Designing a minibinder against UPF0235 protein A3F66_03150

The site on UPF0235 protein A3F66_03150, from a candidate division TM6 bacterium, poses an awkward chemical problem. It is built largely from loops, where charged side chains and backbone polar groups lie among prolines, threonines and a methionine. A binder must cover the nonpolar patches while compensating the polar groups for the water it displaces.

Target sequence: MPIILDIKVFPNSGKQEFKIDNDQLKCYLKSSPEKGKANQELIKMLSKQLNLGQFNFSILSGMTTRLKKVRVNTDLSLDEVLKRLNGAL

Starting binder, 92 residues: SEEELEKLEDLLEDAEYAVGAVSERVKDKKVLKKLKNAVKKAKKKKATKKVMQKLFREFRKILKKAGYGDVWELMKSDHAKQFEEVEIDVDQ

Predicted structure:
């Protein structure tokens, strides 16, 4: 039962962090958006924090925007996923 | 109007992000430089509907002329909701 994460990405931030602020999930990452690096880093960070293989993640929209919709193939609820992302930081 | 300005400024930031992001698909460095220069010029101006519409129409022109029409369509699709929110038309 896949879920959809709405994530706002902040590239070139010098850190790797998930933060929930004003009910928005934010992802600070080190890579620039160039050559798909920011998108690749986002998927790697999600994969690590949720302990799911990278094939379980897809960017449904926002390949060229900071606000992205990411599909996560998991049995976890949205609330459980958000809790794991926030608690792992 | 203050809310509209925030949305237009946010769209400008996403335009800059988009130029970086399309470098995965746009290998021609001259094309990337033209896109980056267009953003640089827009950032020197107030983020108005006219400025943002001109910027994305310039992206369309640059990308389509260089054979990257598929990249333009991806960029247009990704920003479609923002275009609606600020009421700009990027198709000529």
């Amino acid at each position: 039962m896949p879920i959809i994460l709405d994530i706002k990405v902040f590239p070139n931030s010098g850190k790797q962090e998930f933060k929930i602020d004003n009910d928005q999930l934010k992802c600070y990452l080190k890579s620039s958006p160039e050559k798909g690096k920011a998108n690749q880093e986002l998927i790697k960070m999600l994969s690590k924090q949720l302990n799911l293989g990278q094939f379980n993640f897809s960017i449904l929209s926002g390949m060229t925007t900071r606000l992205k919709k990411v599909r996560v193939n998991t049995d976890l609820s949205l609330d459980e996923v958000l809790k794991r992302l926030n608690g792992a930081l | 109007s203050e809310e509209e300005l925030e949305k237009l400024e946010d769209l400008l930031e996403d335009a800059e992000y988009a130029v970086g992001a399309v470098s995965e698909r746009v290998k021609d460095k001259k094309v990337l430089k033209k896109l980056k220069n267009a953003v640089k010029k827009a950032k020197k101006k107030k983020a108005t509907k006219k400025v943002m519409q001109k910027l994305f129409r310039e992206f369309r022109k640059i990308l389509k002329k260089a054979g990257y029409g598929d990249v333009w369509e991806l960029m247009k699709s990704d920003h479609a909701k923002q275009f609606e929110e600020v009421e700009i038309d990027v198709d000529q």

The starting binder engages mainly through helices 1 and 4. On helix 1, D10, E13 and D14 gather around target R66, Y17 lies among the target's loops, and S23 and E24 meet target K35. On helix 4, L74, D78 and H79 face the target loop from G62 to T65. Each candidate is made from the current lead, initially this design, and compared with it. All structures and binding outcomes here are computed predictions, and none has been measured.

1. The candidate carrying V22→R and E24→Q, both on helix 1, is predicted to bind much worse. Where valine only grazes target T64, arginine hydrogen-bonds to it, while Q24 lacks the glutamate's contact with target K35. The binder also shifts, losing the hydrogen bond from D14 to the backbone of target R66, along with the packing of E13 against target R66 and of A18 against target T64. One new bond seems poor compensation for that disturbance, though the pair does not show which substitution causes it.

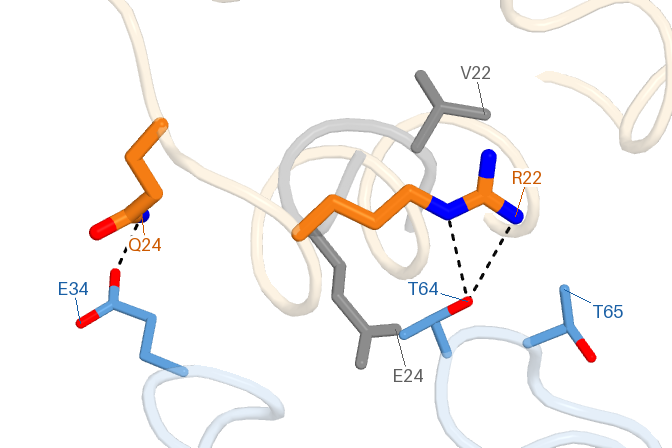
V22→R and E24→Q near target E34, T64 and T65, with the old binder laid onto the new pose, old side chains in gray, new ones in orange and target residues in blue. Here and below, any dashes link polar atoms that lie close in one sampled model; the text counts only contacts that most of the models share.

2. With D78→S on helix 4, the modelled interaction gets much weaker. Aspartate hydrogen-bonds to the backbone of target G62, M63 and T64 and to the T64 side chain. Serine keeps only the side-chain bond, and binder A18 loses contact with target T64. A branched carboxylate can engage a stretch of backbone in a way that a short hydroxyl probably cannot.

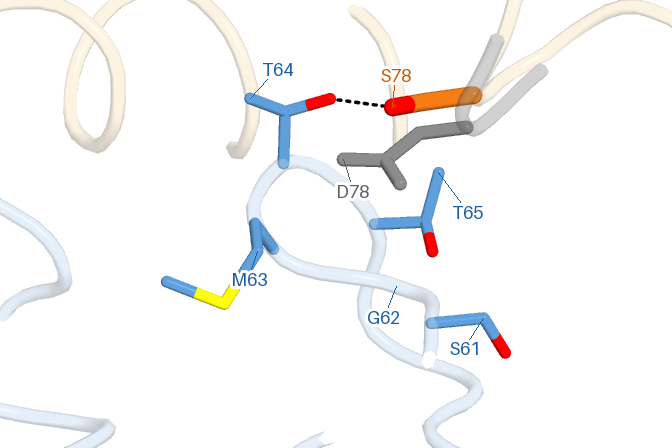
D78→S beside the target segment from S61 to T65.

3. Together, G20→S and S23→Q on helix 1 are predicted to impair binding. S20 rests against target P33, which glycine only brushes, and Q23 trades a hydrogen bond to the backbone of target K35 for one to target E34. Contacts with target T65 appear, but binder K36 loses its salt bridge to target E34 and binder E13 its packing against target R66. The new contacts apparently count for less than those they displace.

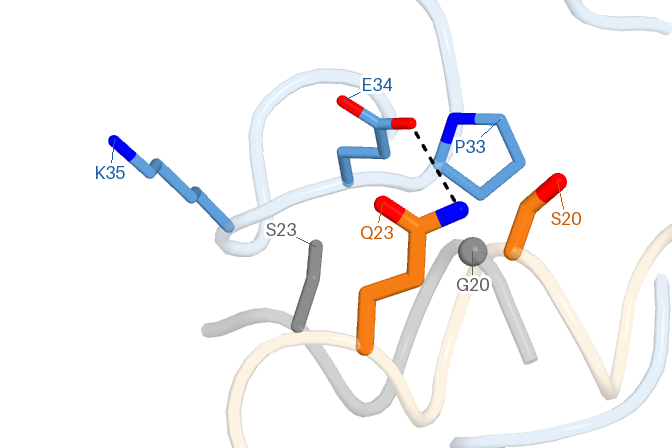
G20→S and S23→Q with target P33, E34 and K35.

4. Y17→M, in the middle of helix 1, underperforms badly in silico. The tyrosine lies against target P11, P33, T64, T65 and R66 and hydrogen-bonds to target K68. With methionine, the binder cannot be placed reliably, so there are no new contacts to read. A flexible thioether offers neither a broad ring nor a hydroxyl, and either loss could matter where these loops meet.

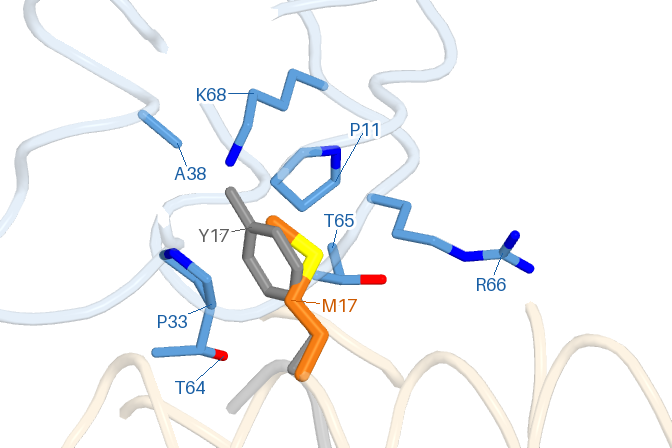
Y17→M among target P11, P33, T64, T65, R66 and K68.

5. The substitution D14→L on helix 1 is predicted to impair binding severely. Aspartate holds target R66 through both a salt bridge and a hydrogen bond to its backbone. A leucine side chain can supply neither, which plausibly explains why no dependable arrangement of the complex emerges.

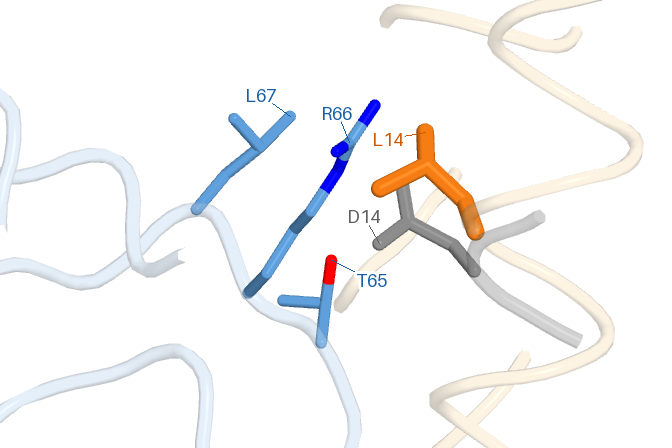
D14→L next to target T65, R66 and L67.

6. Combining E13→N and A21→K on helix 1 makes the modelled interaction much weaker. In the current lead, E13 forms a salt bridge with target R66 and A21 sits against target T64. The candidate's placement is uncertain. Removing the acid, putting a long cation where a methyl group fits, or both could be responsible.

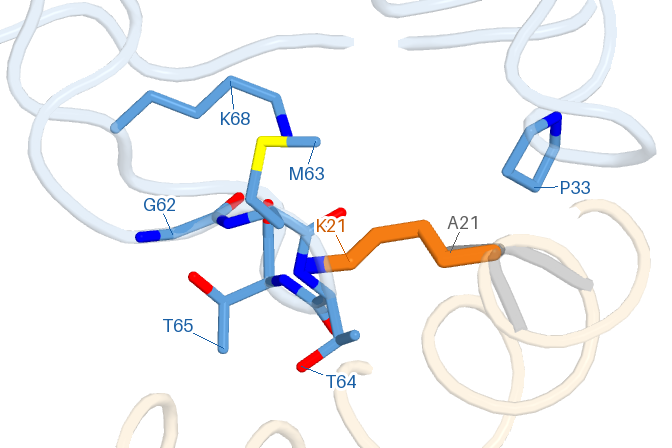
A21→K, laid onto the earlier design's pose, near target P33, M63, T64 and K68.

7. A candidate with V22→K on helix 1 and D78→M on helix 4 is predicted to bind far worse. It yields no trustworthy model of the complex. V22 has only a glancing contact with target T64, whereas D78 makes hydrogen bonds to the target's loop backbone that methionine cannot reproduce. That reading agrees with candidate 2, although the lysine may also contribute.

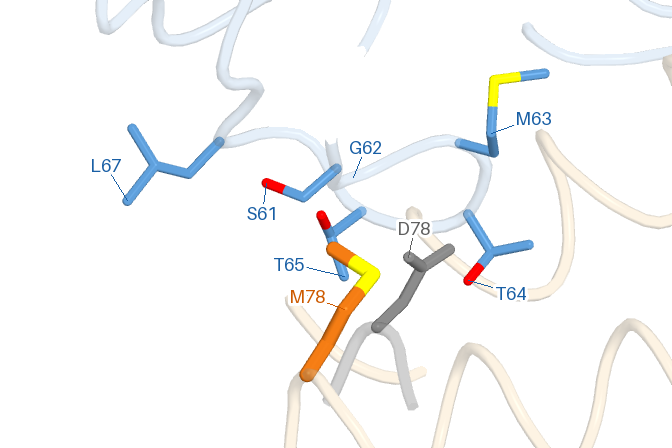
D78→M, laid onto the earlier design's pose, with target S61 through T65 and L67.

8. On its own, E24→Q is predicted to improve binding. Glutamine keeps the contact with target K35 and extends it to target G36, while binder Y17 gains a hydrogen bond to target N39 and binder S23 one to target E34. A neutral amide may sit more comfortably than an acid beside a loop that contains its own glutamate. This candidate becomes the current lead, and it points to V22→R as the likely liability in candidate 1.

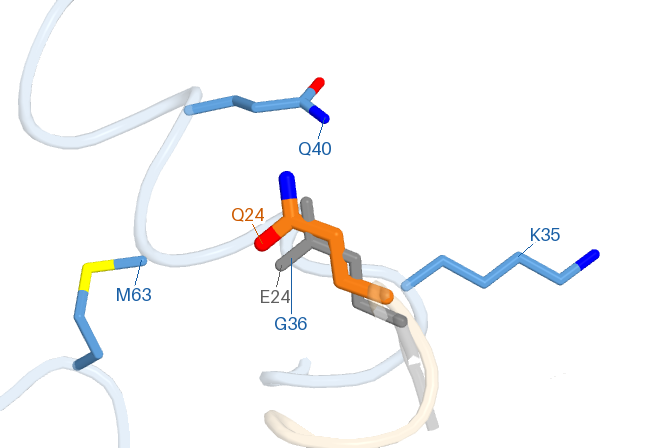
E24→Q with target K35, G36, Q40 and M63.

9. Adding G20→E on helix 1 and L74→D on helix 4 gives a candidate that underperforms by a wide margin in silico. E20 reaches target P33 but brings its negative charge close to target E34. D74 gives up leucine's packing against target M63 and T64, keeping only a faint touch on the latter. The hydrogen bonds gained in candidate 8 also vanish. Charge repulsion and lost nonpolar contact are both plausible costs.

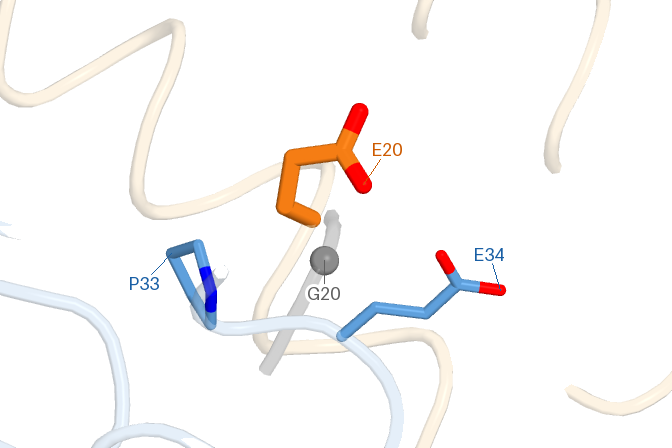
G20→E beside target P33 and E34.

10. K41→R on helix 2 leaves predicted binding about the same. Neither side chain makes lasting contact with the target, and the charge is conserved, so the interface has little reason to respond. The current lead keeps K41.

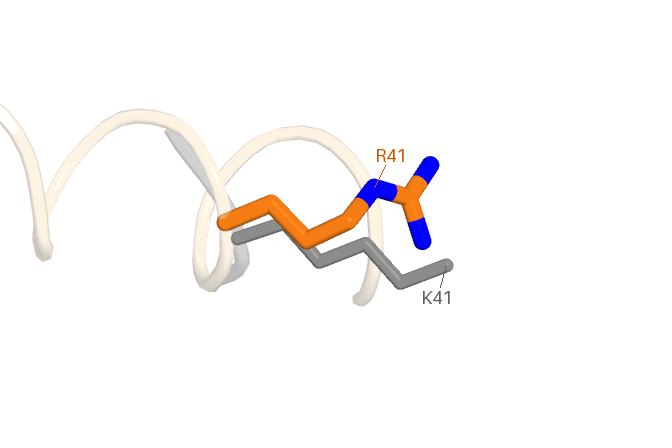
K41→R, with no target residue near enough to be drawn.

11. With D78→N, the modelled interaction is essentially unchanged. Asparagine has nearly the shape of aspartate and preserves the hydrogen bonds to target G62, M63 and T64. Nearby, binder D14 gains contact with target T65, and binder H79 bonds to target T64 as L74 loses touch with it. In this background, hydrogen-bond geometry seems to matter more than charge. D78 stays in the current lead.

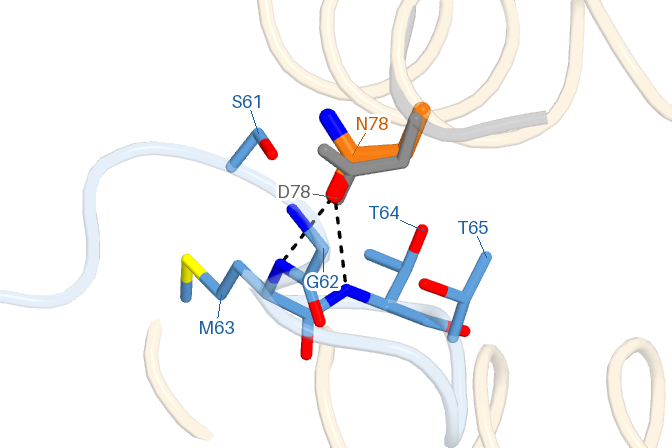
D78→N alongside target S61 through T65.

12. The pair Q53→E on helix 3 and H79→F on helix 4 outperforms the current lead in silico. Position 53 has no consistent target contact before or after. Histidine touches target T64 and T65, whereas phenylalanine rests against T65 alone, perhaps suiting the threonine's methyl group. Binder A18 gains a backbone-to-backbone hydrogen bond with target T64, and Y17 loses its bond to target N39. Location makes F79 the likelier contributor, but its effect is not isolated. Both substitutions are carried forward.

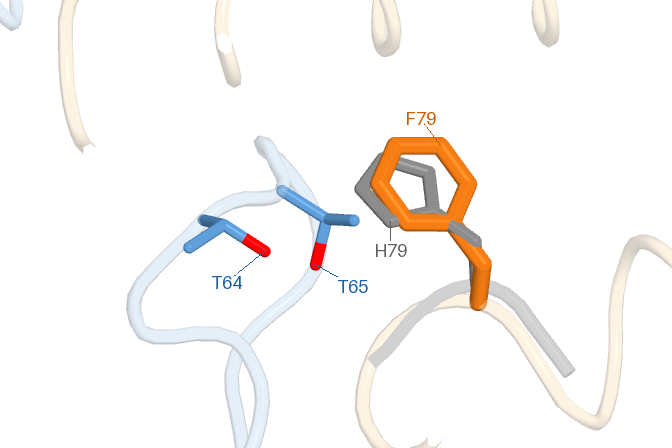
H79→F near target T64 and T65.

13. D14→T with Q24→M is predicted to bind much worse. Threonine still touches target T65 and hydrogen-bonds to target R66, but the salt bridge and the bond to the arginine's backbone are gone. Methionine keeps contact with target K35 but not G36, and the backbone bond between binder A18 and target T64 disappears. The weakened hold on the arginine echoes candidate 5, though either substitution could contribute.

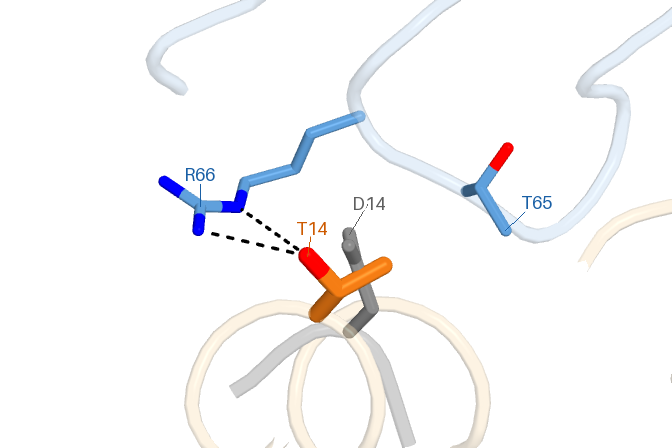
D14→T with target T65 and R66.

14. When A18→L and Q24→L are introduced on helix 1, the modelled interaction gets much weaker. L18 still lies against target T64 but lacks alanine's backbone hydrogen bond to it, and L24 touches target K35 without reaching G36. These modest changes do not fully explain so large a drop. One possibility is that leucine is too bulky for the close approach at position 18.

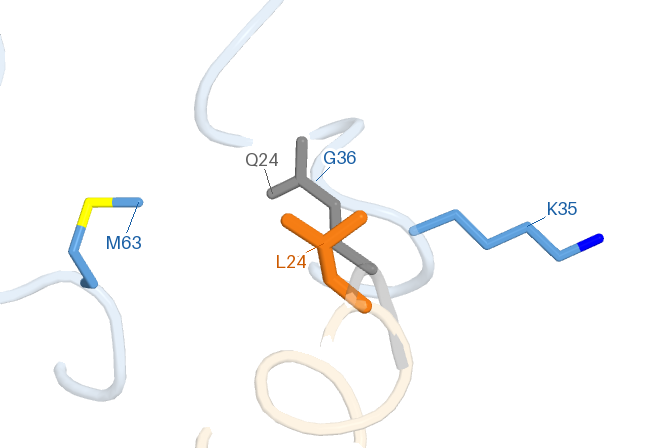
Q24→L near target K35, G36 and M63.

15. The candidate with Q24→A on helix 1 and Q82→M on helix 4 is predicted to bind better. Methionine settles against target T65, which glutamine only skims, and so joins binder F79 on that residue. Alanine retains contact with target K35 but not G36, and the backbone bond from binder A18 to target T64 is lost. Added nonpolar cover may outweigh these losses, although the substitutions cannot be credited separately. The same losses occur in candidates 13 and 14, so they are unlikely to explain those results alone. A24 and M82 both enter the current lead.

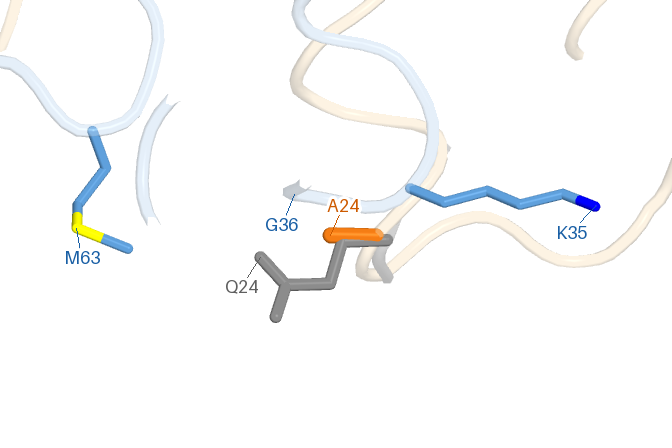
Q24→A near target K35, G36 and M63.

16. D10→N on helix 1 makes no appreciable difference in silico. The salt bridge to target R66 goes, while the hydrogen bond from the binder's backbone remains. This charge seems dispensable, perhaps because binder E13 and D14 still pair with the arginine. The current lead retains D10.

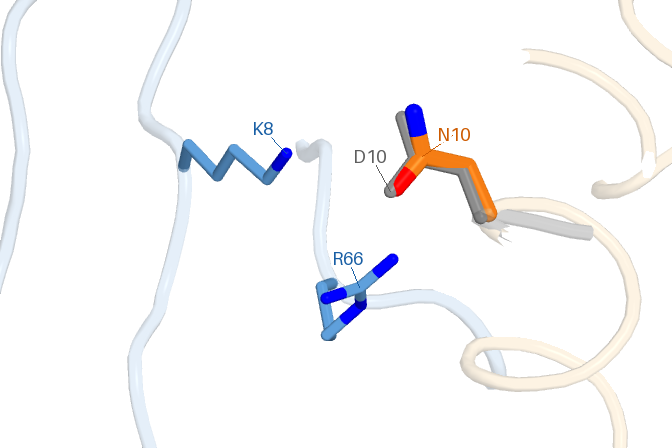
D10→N with target K8 and R66.

17. Making G20→A and A21→V together on helix 1 is predicted to impair binding. Unlike glycine, A20 sits against target P33 and E34 and forms a backbone hydrogen bond with target K35. V21 adds target P33 to its contact with T64, while binder D14 gains contact with target T65 and A18 regains its backbone bond to target T64. These gains do not explain the outcome, and they show that more contacts need not mean a better prediction.

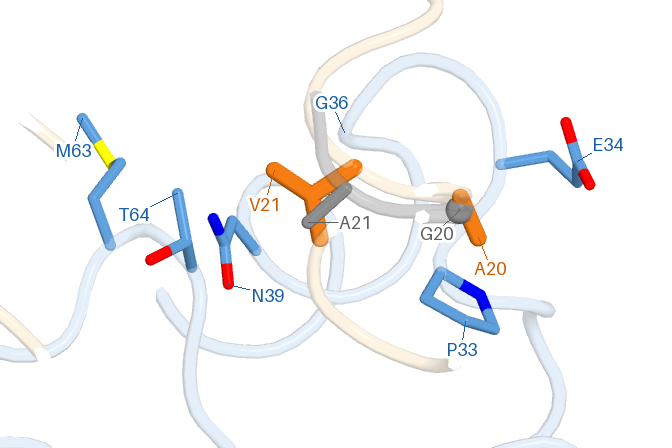
G20→A and A21→V among target P33, E34, G36, N39, M63 and T64.

18. D14→N paired with S23→G underperforms in silico. Asparagine keeps the hydrogen bond to the backbone of target R66 but replaces the salt bridge with a neutral hydrogen bond. Glycine gives up serine's bond to the backbone of target K35. Binder Y17, A18 and G20 gain hydrogen bonds, while A21 loses contact with target T64. The missing charge, the missing hydroxyl or glycine's tendency to loosen a helix could each account for the decline.

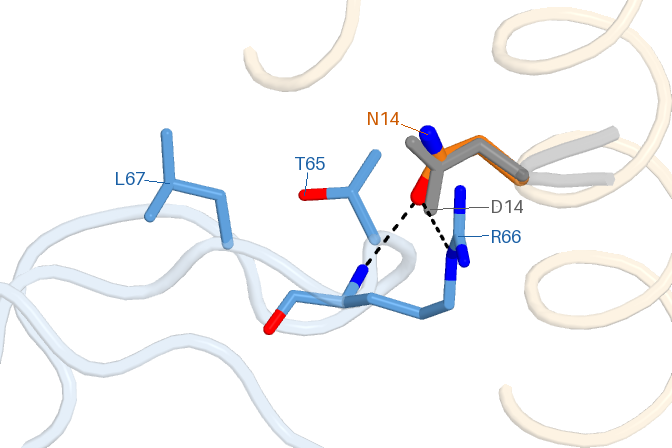
D14→N beside target T65, R66 and L67.

19. D78→N, now made in the current lead that carries A24, E53, F79 and M82, is predicted to bind much worse. Asparagine still bonds to target M63 and T64 but misses the backbone of target G62, and binder L74 loses contact with target M63. The same substitution is neutral in candidate 11, where the bond to target G62 survives. The intervening changes may leave helix 4 less able to adjust, so tolerance in one background cannot be assumed in another. D78 is kept.

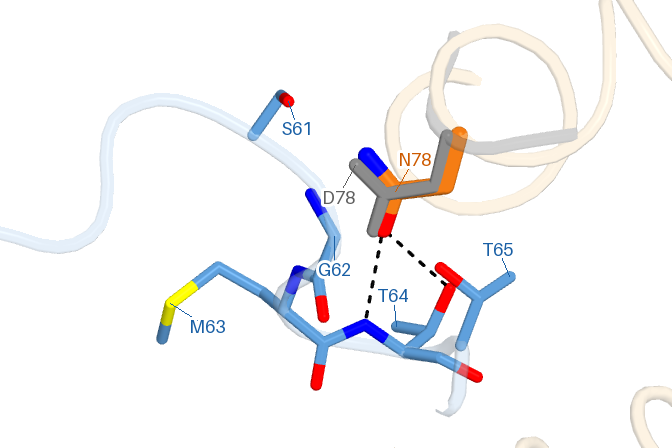
D78→N facing the target segment from S61 to T65.

The best design overall is candidate 15, which differs from the start by E24→A, Q53→E, H79→F and Q82→M. It is predicted to bind far better than the starting binder, and its interface is modelled with confidence.

Final sequence: SEEELEKLEDLLEDAEYAVGAVSARVKDKKVLKKLKNAVKKAKKKKATKKVMEKLFREFRKILKKAGYGDVWELMKSDFAKMFEEVEIDVDQ

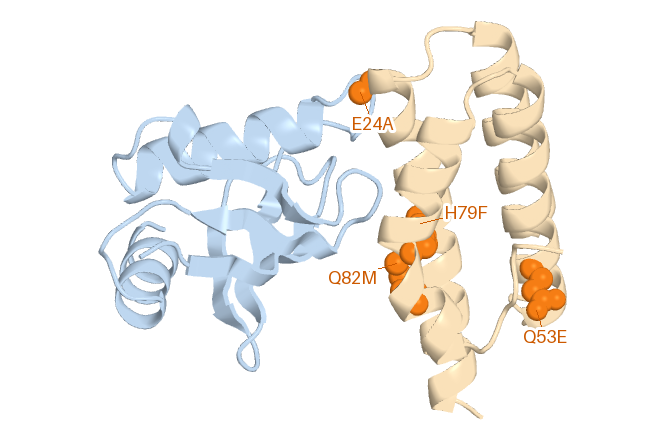
The whole final complex, with the target in pale blue, the binder in pale orange and side chains that differ from the start as orange spheres.

The predictions favor a binder anchored by positions 14, 17 and 78. Aspartate at 14 engages both the charge and the backbone of target R66, supported by binder E13, while the charge at position 10 appears optional. Tyrosine at 17 spans the target's loops and hydrogen-bonds to target K68. Aspartate at 78 holds the target backbone from G62 to T64, with asparagine an unreliable stand-in.

Around these anchors, the predictions favor small residues at binder positions 18, 20 and 21, serine at 23 for the backbone of target K35, and neutral alanine or glutamine at 24. On helix 4, they favor nonpolar L74, F79 and M82 over target M63 to T65. Most of these preferences come from paired substitutions and are correspondingly less certain. The models argue against stripping the anchors of their polar groups, adding bulk where helix 1 runs close to the target, placing long cations at 21 or 22, and introducing acids beside target E34 or M63.